# A nanobody against a DUF971 domain-containing protein

The nanobody covers a mostly β-strand surface on a DUF971 domain-containing protein from Planctomycetota. Its CDR2 loop lies against a largely hydrophobic patch, while CDR1 and CDR3 run along a neighbouring strand with both nonpolar and charged side chains. All structures and binding outcomes here are computer predictions, and none has been measured.

Target sequence: MVQPTELKLVDPSRLRIAWSDGEIREYSIHELRDRCPCATCRERRTAPPPPPTELPVLSPAETQPLRIVAMEPTGRYAYHIRFSDGHDTGIYTLDLLRELGSLPSEGAQ

Starting nanobody: QVQLVESGGGLVQVGGSLRLSCVVSGSLFRYATVGWYRQAPGKRREMVADIDLFGGPNYAGSVKGRFTISRDNAKKTSYLQMNNVKPEDTGVYYCRLESMSGYWGQGTQVTVSS

Folding the sequences together gives this model.
Amino acid sequence: MVQPTELKLVDPSRLRIAWSDGEIREYSIHELRDRCPCATCRERRTAPPPPPTELPVLSPAETQPLRIVAMEPTGRYAYHIRFSDGHDTGIYTLDLLRELGSLPSEGAQ
Amino acid sequence: QVQLVESGGGLVQVGGSLRLSCVVSGSLFRYATVGWYRQAPGKRREMVADIDLFGGPNYAGSVKGRFTISRDNAKKTSYLQMNNVKPEDTGVYYCRLESMSGYWGQGTQVTVSS
């Protein structure tokens, strides 16, 4: 199975993962947060938009640049990631991490 | 089991310097942010500085420019260098490993005297 060999920030908003097959992928931290696989986040992505008169309430942590607070191996095939907005329910499988992100030489988008 | 042990506290004069250390047992150190917090008598515990698992520091406004946080993964240790200390820096300083469960040290007293 392909495994991560190095985890590193290339700048405050981008995580780089090197993989055992030689591939390198980069992830925006916002992309990782937006694509969190936990049930609550999946439900939010599929729910109808809120009514136009509803105002979101942001915690103080949600008004700051998003950071990874912890990224702990969970079993042999996943990482448990906690973000600076307090969200910590996401288990990111290695397969998911191979689906997300982009190659570093491709540039933007 | 994860244990955190702070050291380096003591009496320091206004304008002086002091270096605190936090040694963390167990394997989780390298995967999580280390935070330093302080609590003065009668006040809430407040964040002072943290350093993420990639080495990126962050500081409370009240200490920015005076304190420097660092970490050494080989020694499983975080350091808080306190320079140009002020009376309001007096308190018990705690380190915390910001893993999923969160682990605290028992604290080390810093007293700033004139």

Numbering runs sequentially along each chain, without an antibody numbering scheme. Each candidate is made from the template, meaning the best design so far, and is compared with it.

## Candidate 1: D52V+L53D

In CDR2, Asp52 grazes the target's Leu9, Arg67 and Ile68, and Leu53 packs against target Ile68. The D52V+L53D variant is predicted to lose much of its affinity.

No reliable complex emerges. Putting a carboxylate against an isoleucine may be costly, as may removing an acid near Arg67, but the two effects cannot be separated. The starting design remains the template.

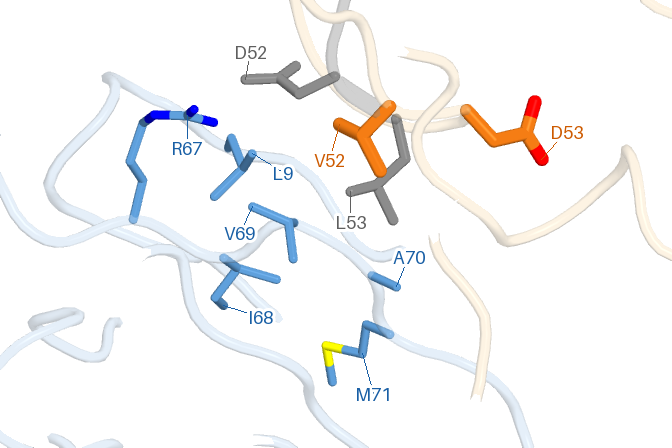
D52V and L53D near target Leu9 and Arg67 to Met71, with old side chains gray, new ones orange and target residues blue. Dashes in these pictures mark polar contacts in a single prediction; the discussion ignores those that don't recur across predictions.

## Candidate 2: Y31W

Tyr31 in CDR1 makes a main-chain hydrogen bond with target Met71 and rests on target Glu72 and Pro73. The predicted verdict on Y31W is an improved binder.

Trp31 keeps those contacts and also packs against Met71 and Tyr79 of the target, while binder Leu28 now meets target Glu72. The broader indole ring probably covers nonpolar surface that tyrosine leaves exposed. Y31W enters the template.

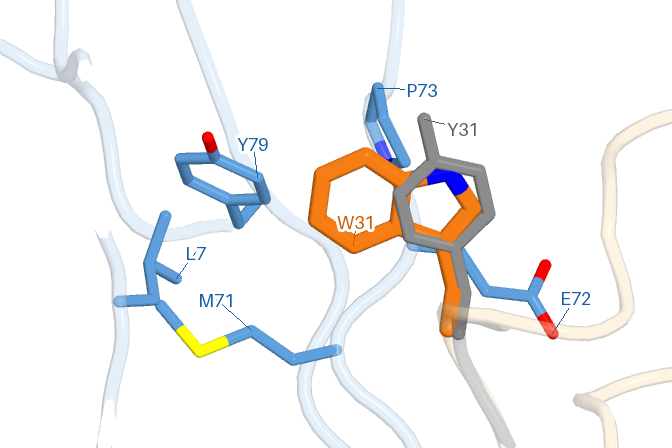
Y31W beside target Met71, Glu72, Pro73 and Tyr79.

## Candidate 3: G56D

Gly56 in CDR2 makes only glancing contact with target Arg67. The predicted effect of G56D is much weaker binding.

Asp56 skims the target's Leu9 and Arg67 without forming a salt bridge. An unpaired charge beside a leucine may pay for lost water and get nothing back. The template is unchanged.

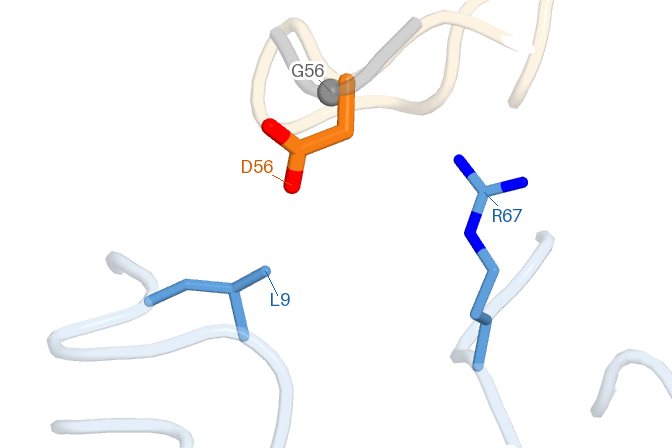
G56D near target Leu9 and Arg67.

## Candidate 4: D52W+S99D

In the current template, Asp52 forms a salt bridge with target Arg67, and the backbone of CDR3 Ser99 hydrogen-bonds to target Arg82. Against the template, D52W+S99D is predicted to bind far more weakly.

The model cannot place this variant with confidence. Tryptophan removes the ion pair and may crowd the loop, while Asp99 could repel target Glu72. Either might be responsible, and neither is kept.

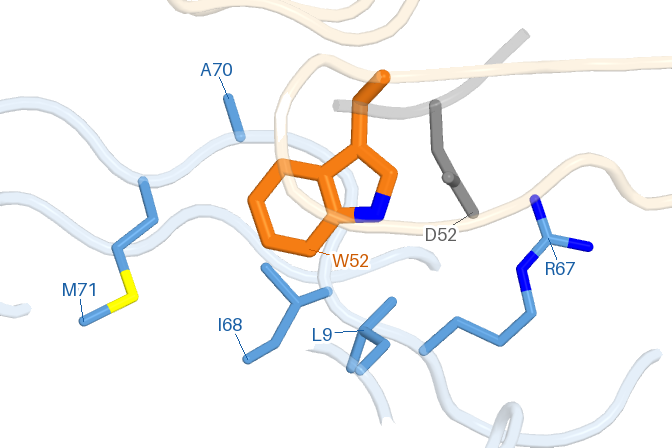
D52W with target Leu9, Arg67, Ile68, Ala70 and Met71.

## Candidate 5: G56L

Leucine now replaces Gly56, which only brushes target Arg67. The G56L variant is expected to keep roughly the template's affinity.

Leu56 reaches target Pro12. The position evidently has room for a side chain, which suggests that aspartate's trouble is its charge, but the new contact brings no clear benefit. The template retains Gly56.

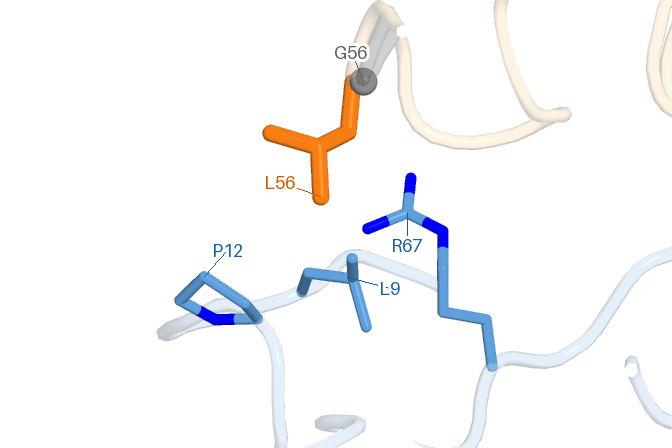
G56L near target Leu9, Pro12 and Arg67.

## Candidate 6: F54N+N58Y

Phe54 in CDR2 nestles among the target's Leu7, Lys8, Leu9, Leu15 and Ile68, while Asn58 lies at the fringe of target Arg67. For F54N+N58Y, the computed verdict is a severely impaired binder.

No dependable binding pose is found. A small polar amide is a poor substitute for a phenyl ring in this greasy pocket, although Tyr58 may share the blame. The template stands.

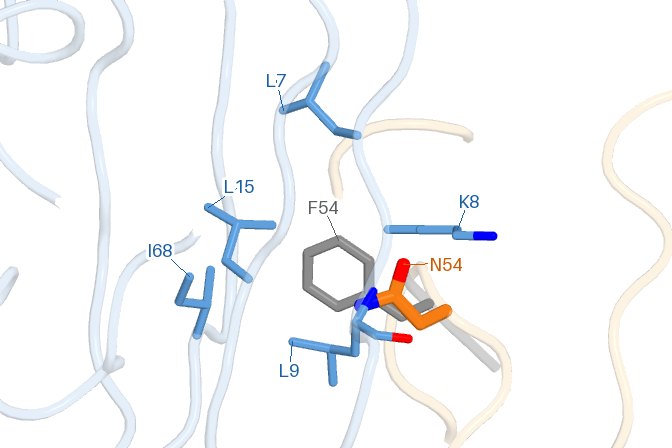
F54N, with the variant laid onto the earlier design's pose, among target Leu7, Lys8, Leu9, Leu15 and Ile68.

## Candidate 7: S99L

Ser99 meets the target through a hydrogen bond from its backbone to Arg82. The expected effect of S99L is a large drop in binding strength.

Leu99 preserves that bond and packs on target Glu72. However, binder Trp31 loses contact with Glu72, and binder Met100 with both Glu72 and target Ala70. The bulkier side chain appears to displace its neighbours. Ser99 stays.

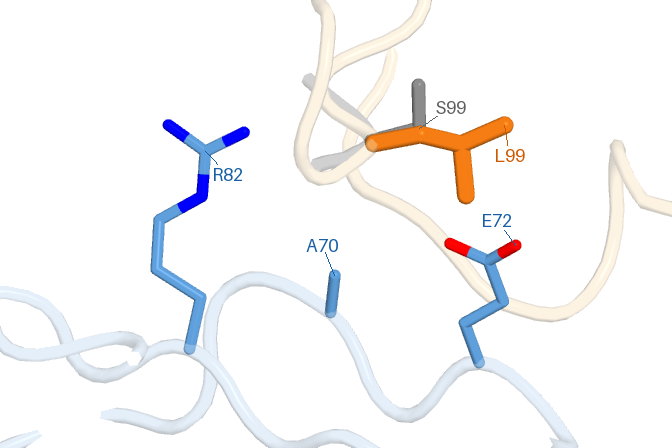
S99L beside target Ala70, Glu72 and Arg82.

## Candidate 8: G56L+N58R

Both Gly56 and Asn58 sit just within reach of target Arg67. Set against the template, G56L+N58R is predicted to bind more tightly.

Leu56 packs on the target's Leu9 and Pro12, and Arg58 lies against target Arg67 despite their like charges. Because G56L alone is neutral, Arg58 makes the difference, at least alongside Leu56. Arginines can stack their flat guanidinium groups, and such packing may outweigh the repulsion. Both replacements join the template.

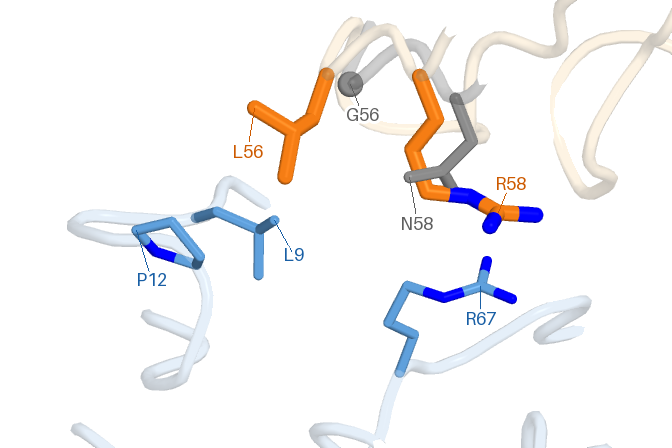
G56L and N58R with target Leu9, Pro12 and Arg67.

## Candidate 9: F54L+R58G

Phe54 fills the target pocket around Leu9, Leu15 and Ile68, and Arg58 leans on target Arg67. The F54L+R58G variant is predicted to suffer a large loss of affinity.

Its placement on the target is uncertain. Leucine is hydrophobic but may underfill the pocket, and glycine gives up the arginine packing altogether. Their separate costs are unknown, and the template keeps Phe54 and Arg58.

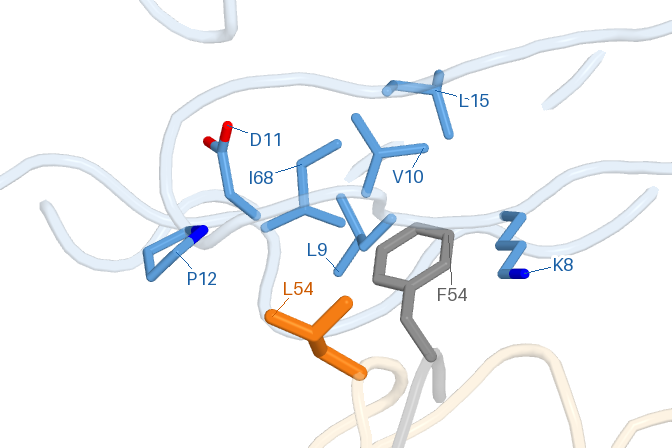
F54L near target Lys8 to Pro12, Leu15 and Ile68.

## Candidate 10: F54D+S99Y

These replacements alter Phe54, in the target's hydrophobic pocket, and Ser99, whose backbone bonds to target Arg82. The modelled verdict on F54D+S99Y is a greatly impaired binder.

There is no trustworthy complex to inspect. Burying aspartate among leucines should be expensive, and tyrosine may crowd position 99 as leucine seems to. Neither replacement is carried forward.

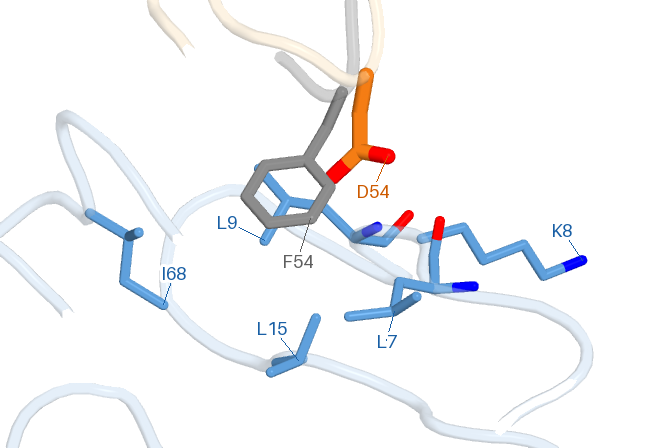
F54D, with the variant laid onto the earlier design's pose, among target Leu7, Lys8, Leu9, Leu15 and Ile68.

## Candidate 11: L53M+S99G

Leu53 now only skims the target's Ile68, Val69 and Met71, while Ser99 has its backbone bond to target Arg82. The computed effect of L53M+S99G is far weaker binding.

Met53 packs on target Met71, and Gly99 retains the backbone bond. Binder Met100, though, loses its packing on target Ala70 and His80 and its hydrogen bond to target Glu72. Glycine may loosen CDR3, but Met53 cannot be ruled out. The template is unchanged.

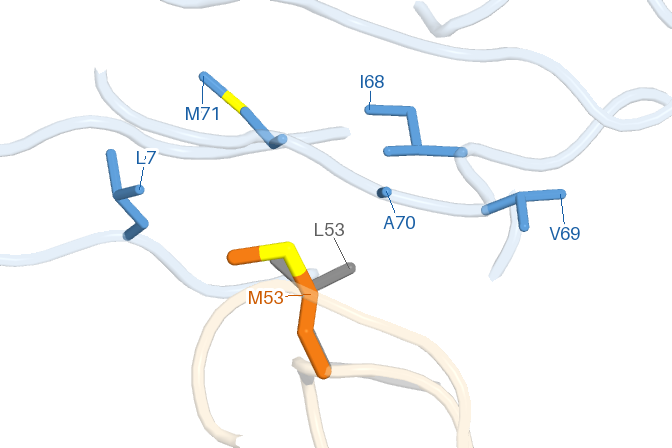
L53M near target Leu7 and Ile68 to Met71.

## Candidate 12: L28Y+L53F

Leu28 in CDR1 rests on target Glu72, and Leu53 lightly touches target Ile68, Val69 and Met71. Compared with the template, L28Y+L53F is expected to bind much more weakly.

The prediction does not settle on a credible pose. One or both aromatic rings may be too bulky, though no contacts are available to show this. Both leucines remain.

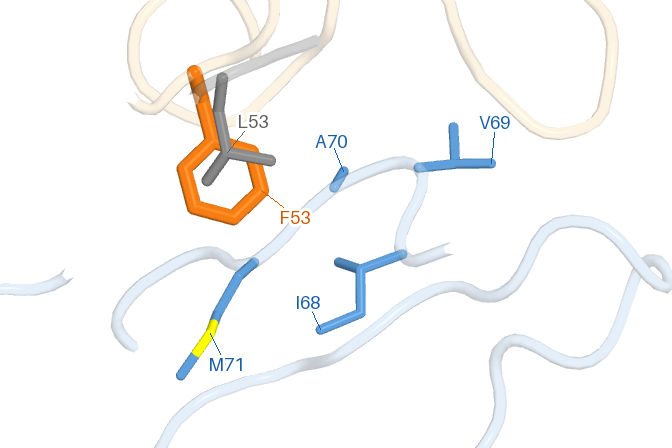
L53F beside target Ile68, Val69, Ala70 and Met71.

## Candidate 13: A32S+E98S

Ala32 in CDR1 grazes target Val69 and Ala70. Glu98 in CDR3 packs on Val69 and forms a salt bridge with target Arg82. The A32S+E98S variant is predicted to hold about the same affinity as the template.

Both serines make only faint contact with Val69 and Ala70, and Ser32 also brushes target Glu72. The salt bridge is gone, so it seems to contribute little unless Ser32 compensates. The template keeps Ala32 and Glu98.

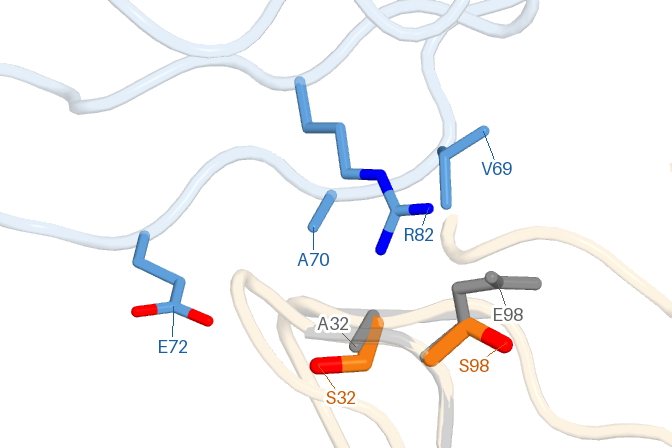
A32S and E98S with target Val69, Ala70, Glu72 and Arg82.

## Candidate 14: F54I+M100N

Phe54 occupies the target's leucine-lined pocket. Met100 in CDR3 lies across target Ala70, Glu72, His80, Ile81 and Arg82, with its backbone bonded to Glu72. The predicted verdict on F54I+M100N is a badly impaired binder.

No convincing complex is obtained. Both of these well-packed side chains shrink and one turns polar, so lost hydrophobic contact at either site could account for it. The template stands.

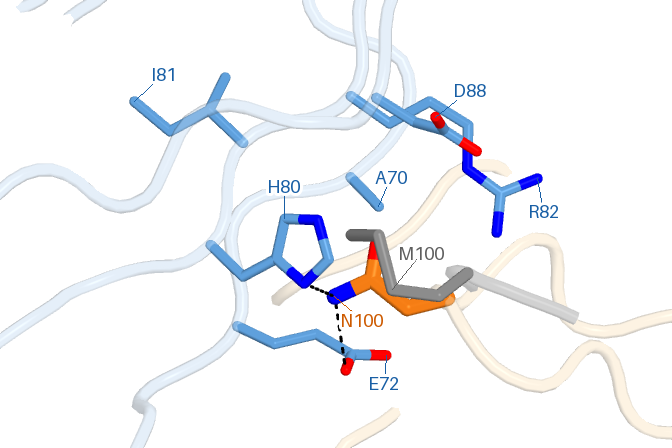
M100N among target Ala70, Glu72, His80, Ile81, Arg82 and Asp88.

## Candidate 15: T33A+L56Y

Thr33 in CDR1 packs on target Val69 and hydrogen-bonds to its backbone through both main chain and hydroxyl. Leu56 covers target Leu9 and Pro12. The predicted effect of T33A+L56Y is weaker binding.

Ala33 keeps the packing and main-chain bond but lacks the hydroxyl. Tyr56 still covers Leu9 and Pro12 and adds a backbone hydrogen bond to target Arg67, which also gains salt bridges with binder Asp50 and Asp52. The missing hydroxyl bond may outweigh these additions, though neither replacement is tested alone. Neither is kept.

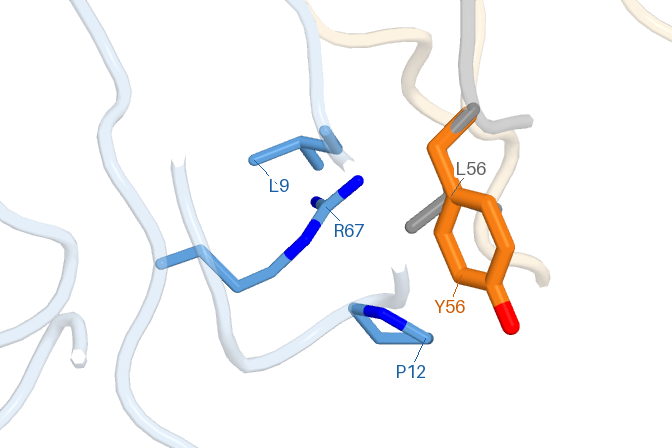
L56Y near target Leu9, Pro12 and Arg67.

## Candidate 16: W31R

Trp31 spreads over the target's Met71, Glu72, Pro73 and Tyr79, with a main-chain bond to Met71. Relative to the template, W31R is predicted to bind more weakly.

Arg31 retains that bond and still touches Glu72 and Pro73, but forms no salt bridge and no longer packs on Met71 or Tyr79. Binder Leu53 regains contact with target Ile68, apparently too little to compensate. As with tyrosine, less coverage of this nonpolar patch is the probable shortcoming. Trp31 stays.

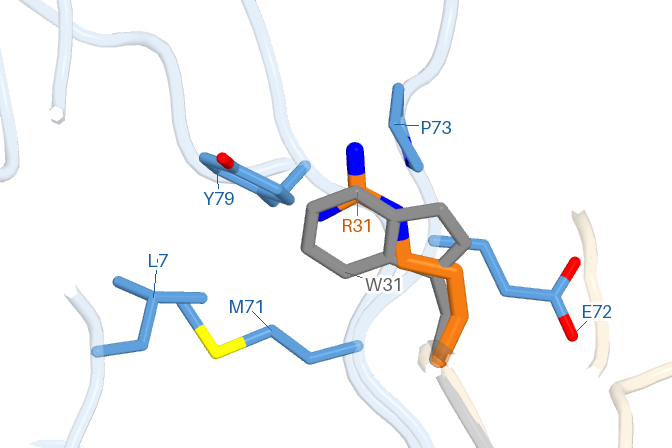
W31R beside target Met71, Glu72, Pro73 and Tyr79.

## Candidate 17: S101R+G102S

Ser101 and Gly102 in CDR3 have no lasting contact with the target. The S101R+G102S variant is predicted to gain affinity.

Neither new residue makes steady contact either. Elsewhere, binder Leu53 packs on target Met71 and binder Ser99 hydrogen-bonds to target Glu72. Binder Thr33 loses its packing on target Val69, and Met100 loses target Ala70 and its bond to Glu72. A shift in CDR3 shape is possible, but these mixed changes do not explain the result. The pair enters the template.

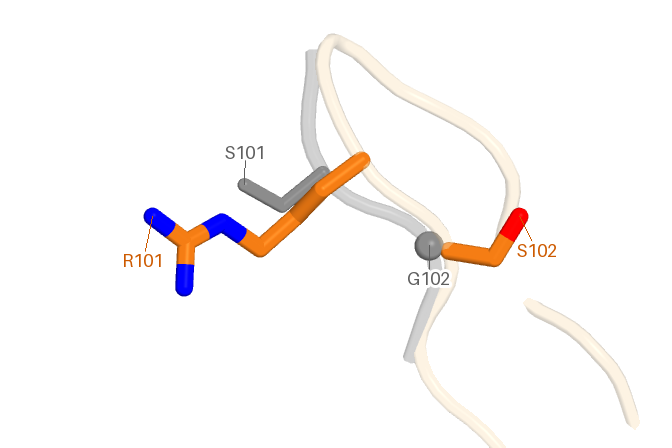
S101R and G102S, with no target residue close enough to be drawn.

## Candidate 18: L53W

Leu53 in this template packs against target Met71. For L53W, the computed verdict is a strongly impaired binder.

Trp53 reaches the target's Leu7 and Ile68 as well as Met71. In turn, binder Phe54 loses Leu7 and Ile68, and binder Leu56 loses target Leu9. The indole seems to take its contacts at the expense of better-fitting neighbours. Leu53 remains.

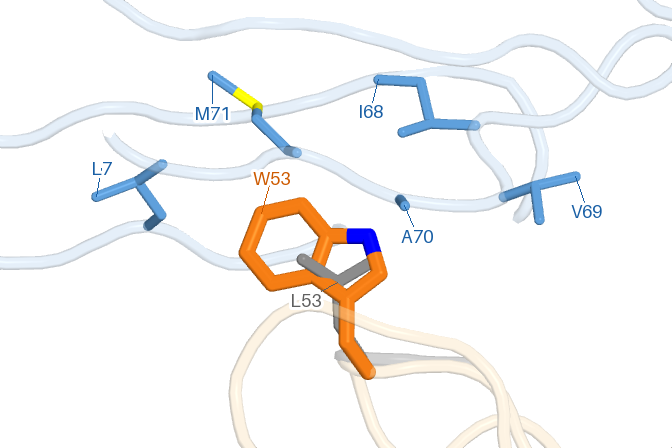
L53W near target Leu7 and Ile68 to Met71.

## Candidate 19: L28K+L53F

Leu28 lies on target Glu72, and Leu53 on target Met71. The expected effect of L28K+L53F is that binding gets much weaker.

Lys28 forms a salt bridge with Glu72, and Phe53 packs on target Ile68, Ala70 and Met71. Binder Ser99 and Met100 also recover contacts with target Arg82 and Ala70, respectively. Yet binder Trp31 loses target Tyr79, Phe54 loses Ile68, and Leu56 loses target Leu9. The resemblance to L53W suggests crowding at position 53, although Lys28 may contribute. The template is unchanged.

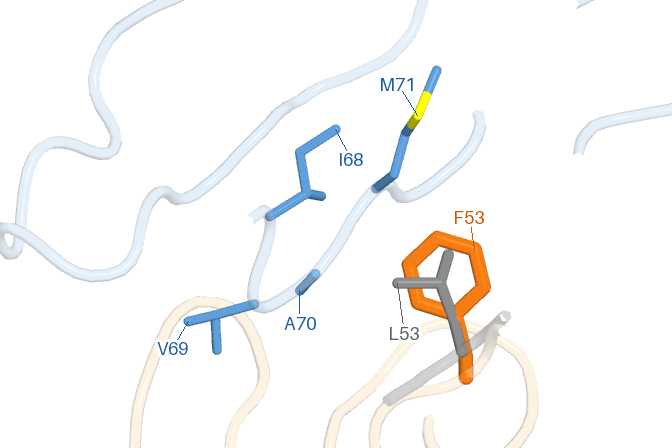
L53F beside target Ile68, Val69, Ala70 and Met71.

## The final design

The best design overall is candidate 17, which carries Y31W+G56L+N58R+S101R+G102S. Its interface is modelled with confidence, and it is predicted to bind far better than the starting nanobody.

Final sequence: QVQLVESGGGLVQVGGSLRLSCVVSGSLFRWATVGWYRQAPGKRREMVADIDLFGLPRYAGSVKGRFTISRDNAKKTSYLQMNNVKPEDTGVYYCRLESMRSYWGQGTQVTVSS

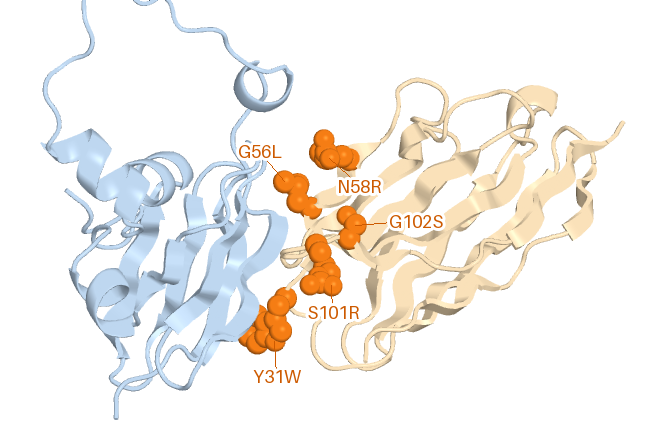
The final complex, with the target pale blue, the binder pale orange and side chains that differ from the start as orange spheres.

## What this target wants from a binder

The predictions favor close nonpolar packing at three binder positions. Tryptophan at 31 covers target Met71, Pro73 and Tyr79 better than tyrosine or arginine. Phenylalanine at 54 fills the pocket of target Leu7, Lys8, Leu9, Leu15 and Ile68, and methionine at 100 lies across target Glu72, His80, Ile81 and Arg82. Every candidate replacing Phe54 or Met100 is predicted to fare far worse, though always with a second replacement present.

Between these sites, binder Trp31 and Thr33 pair with the target backbone at Met71 and Val69, and the threonine hydroxyl appears worth keeping. At the edge, the predictions favor Leu56 on target Leu9 and Pro12 together with Arg58 against target Arg67. They also favor the Arg101 and Ser102 pair, for reasons that remain unclear.

Binder positions 53 and 99 seem best left as leucine and serine, since extra bulk there disturbs neighbouring contacts. The predictions also argue against aspartate at 56 and against smaller or polar residues in the Phe54 pocket. Salt bridges are a poor guide on this surface: candidates that add them can be predicted to bind more weakly, while one that drops the bridge to target Arg82 comes out about even.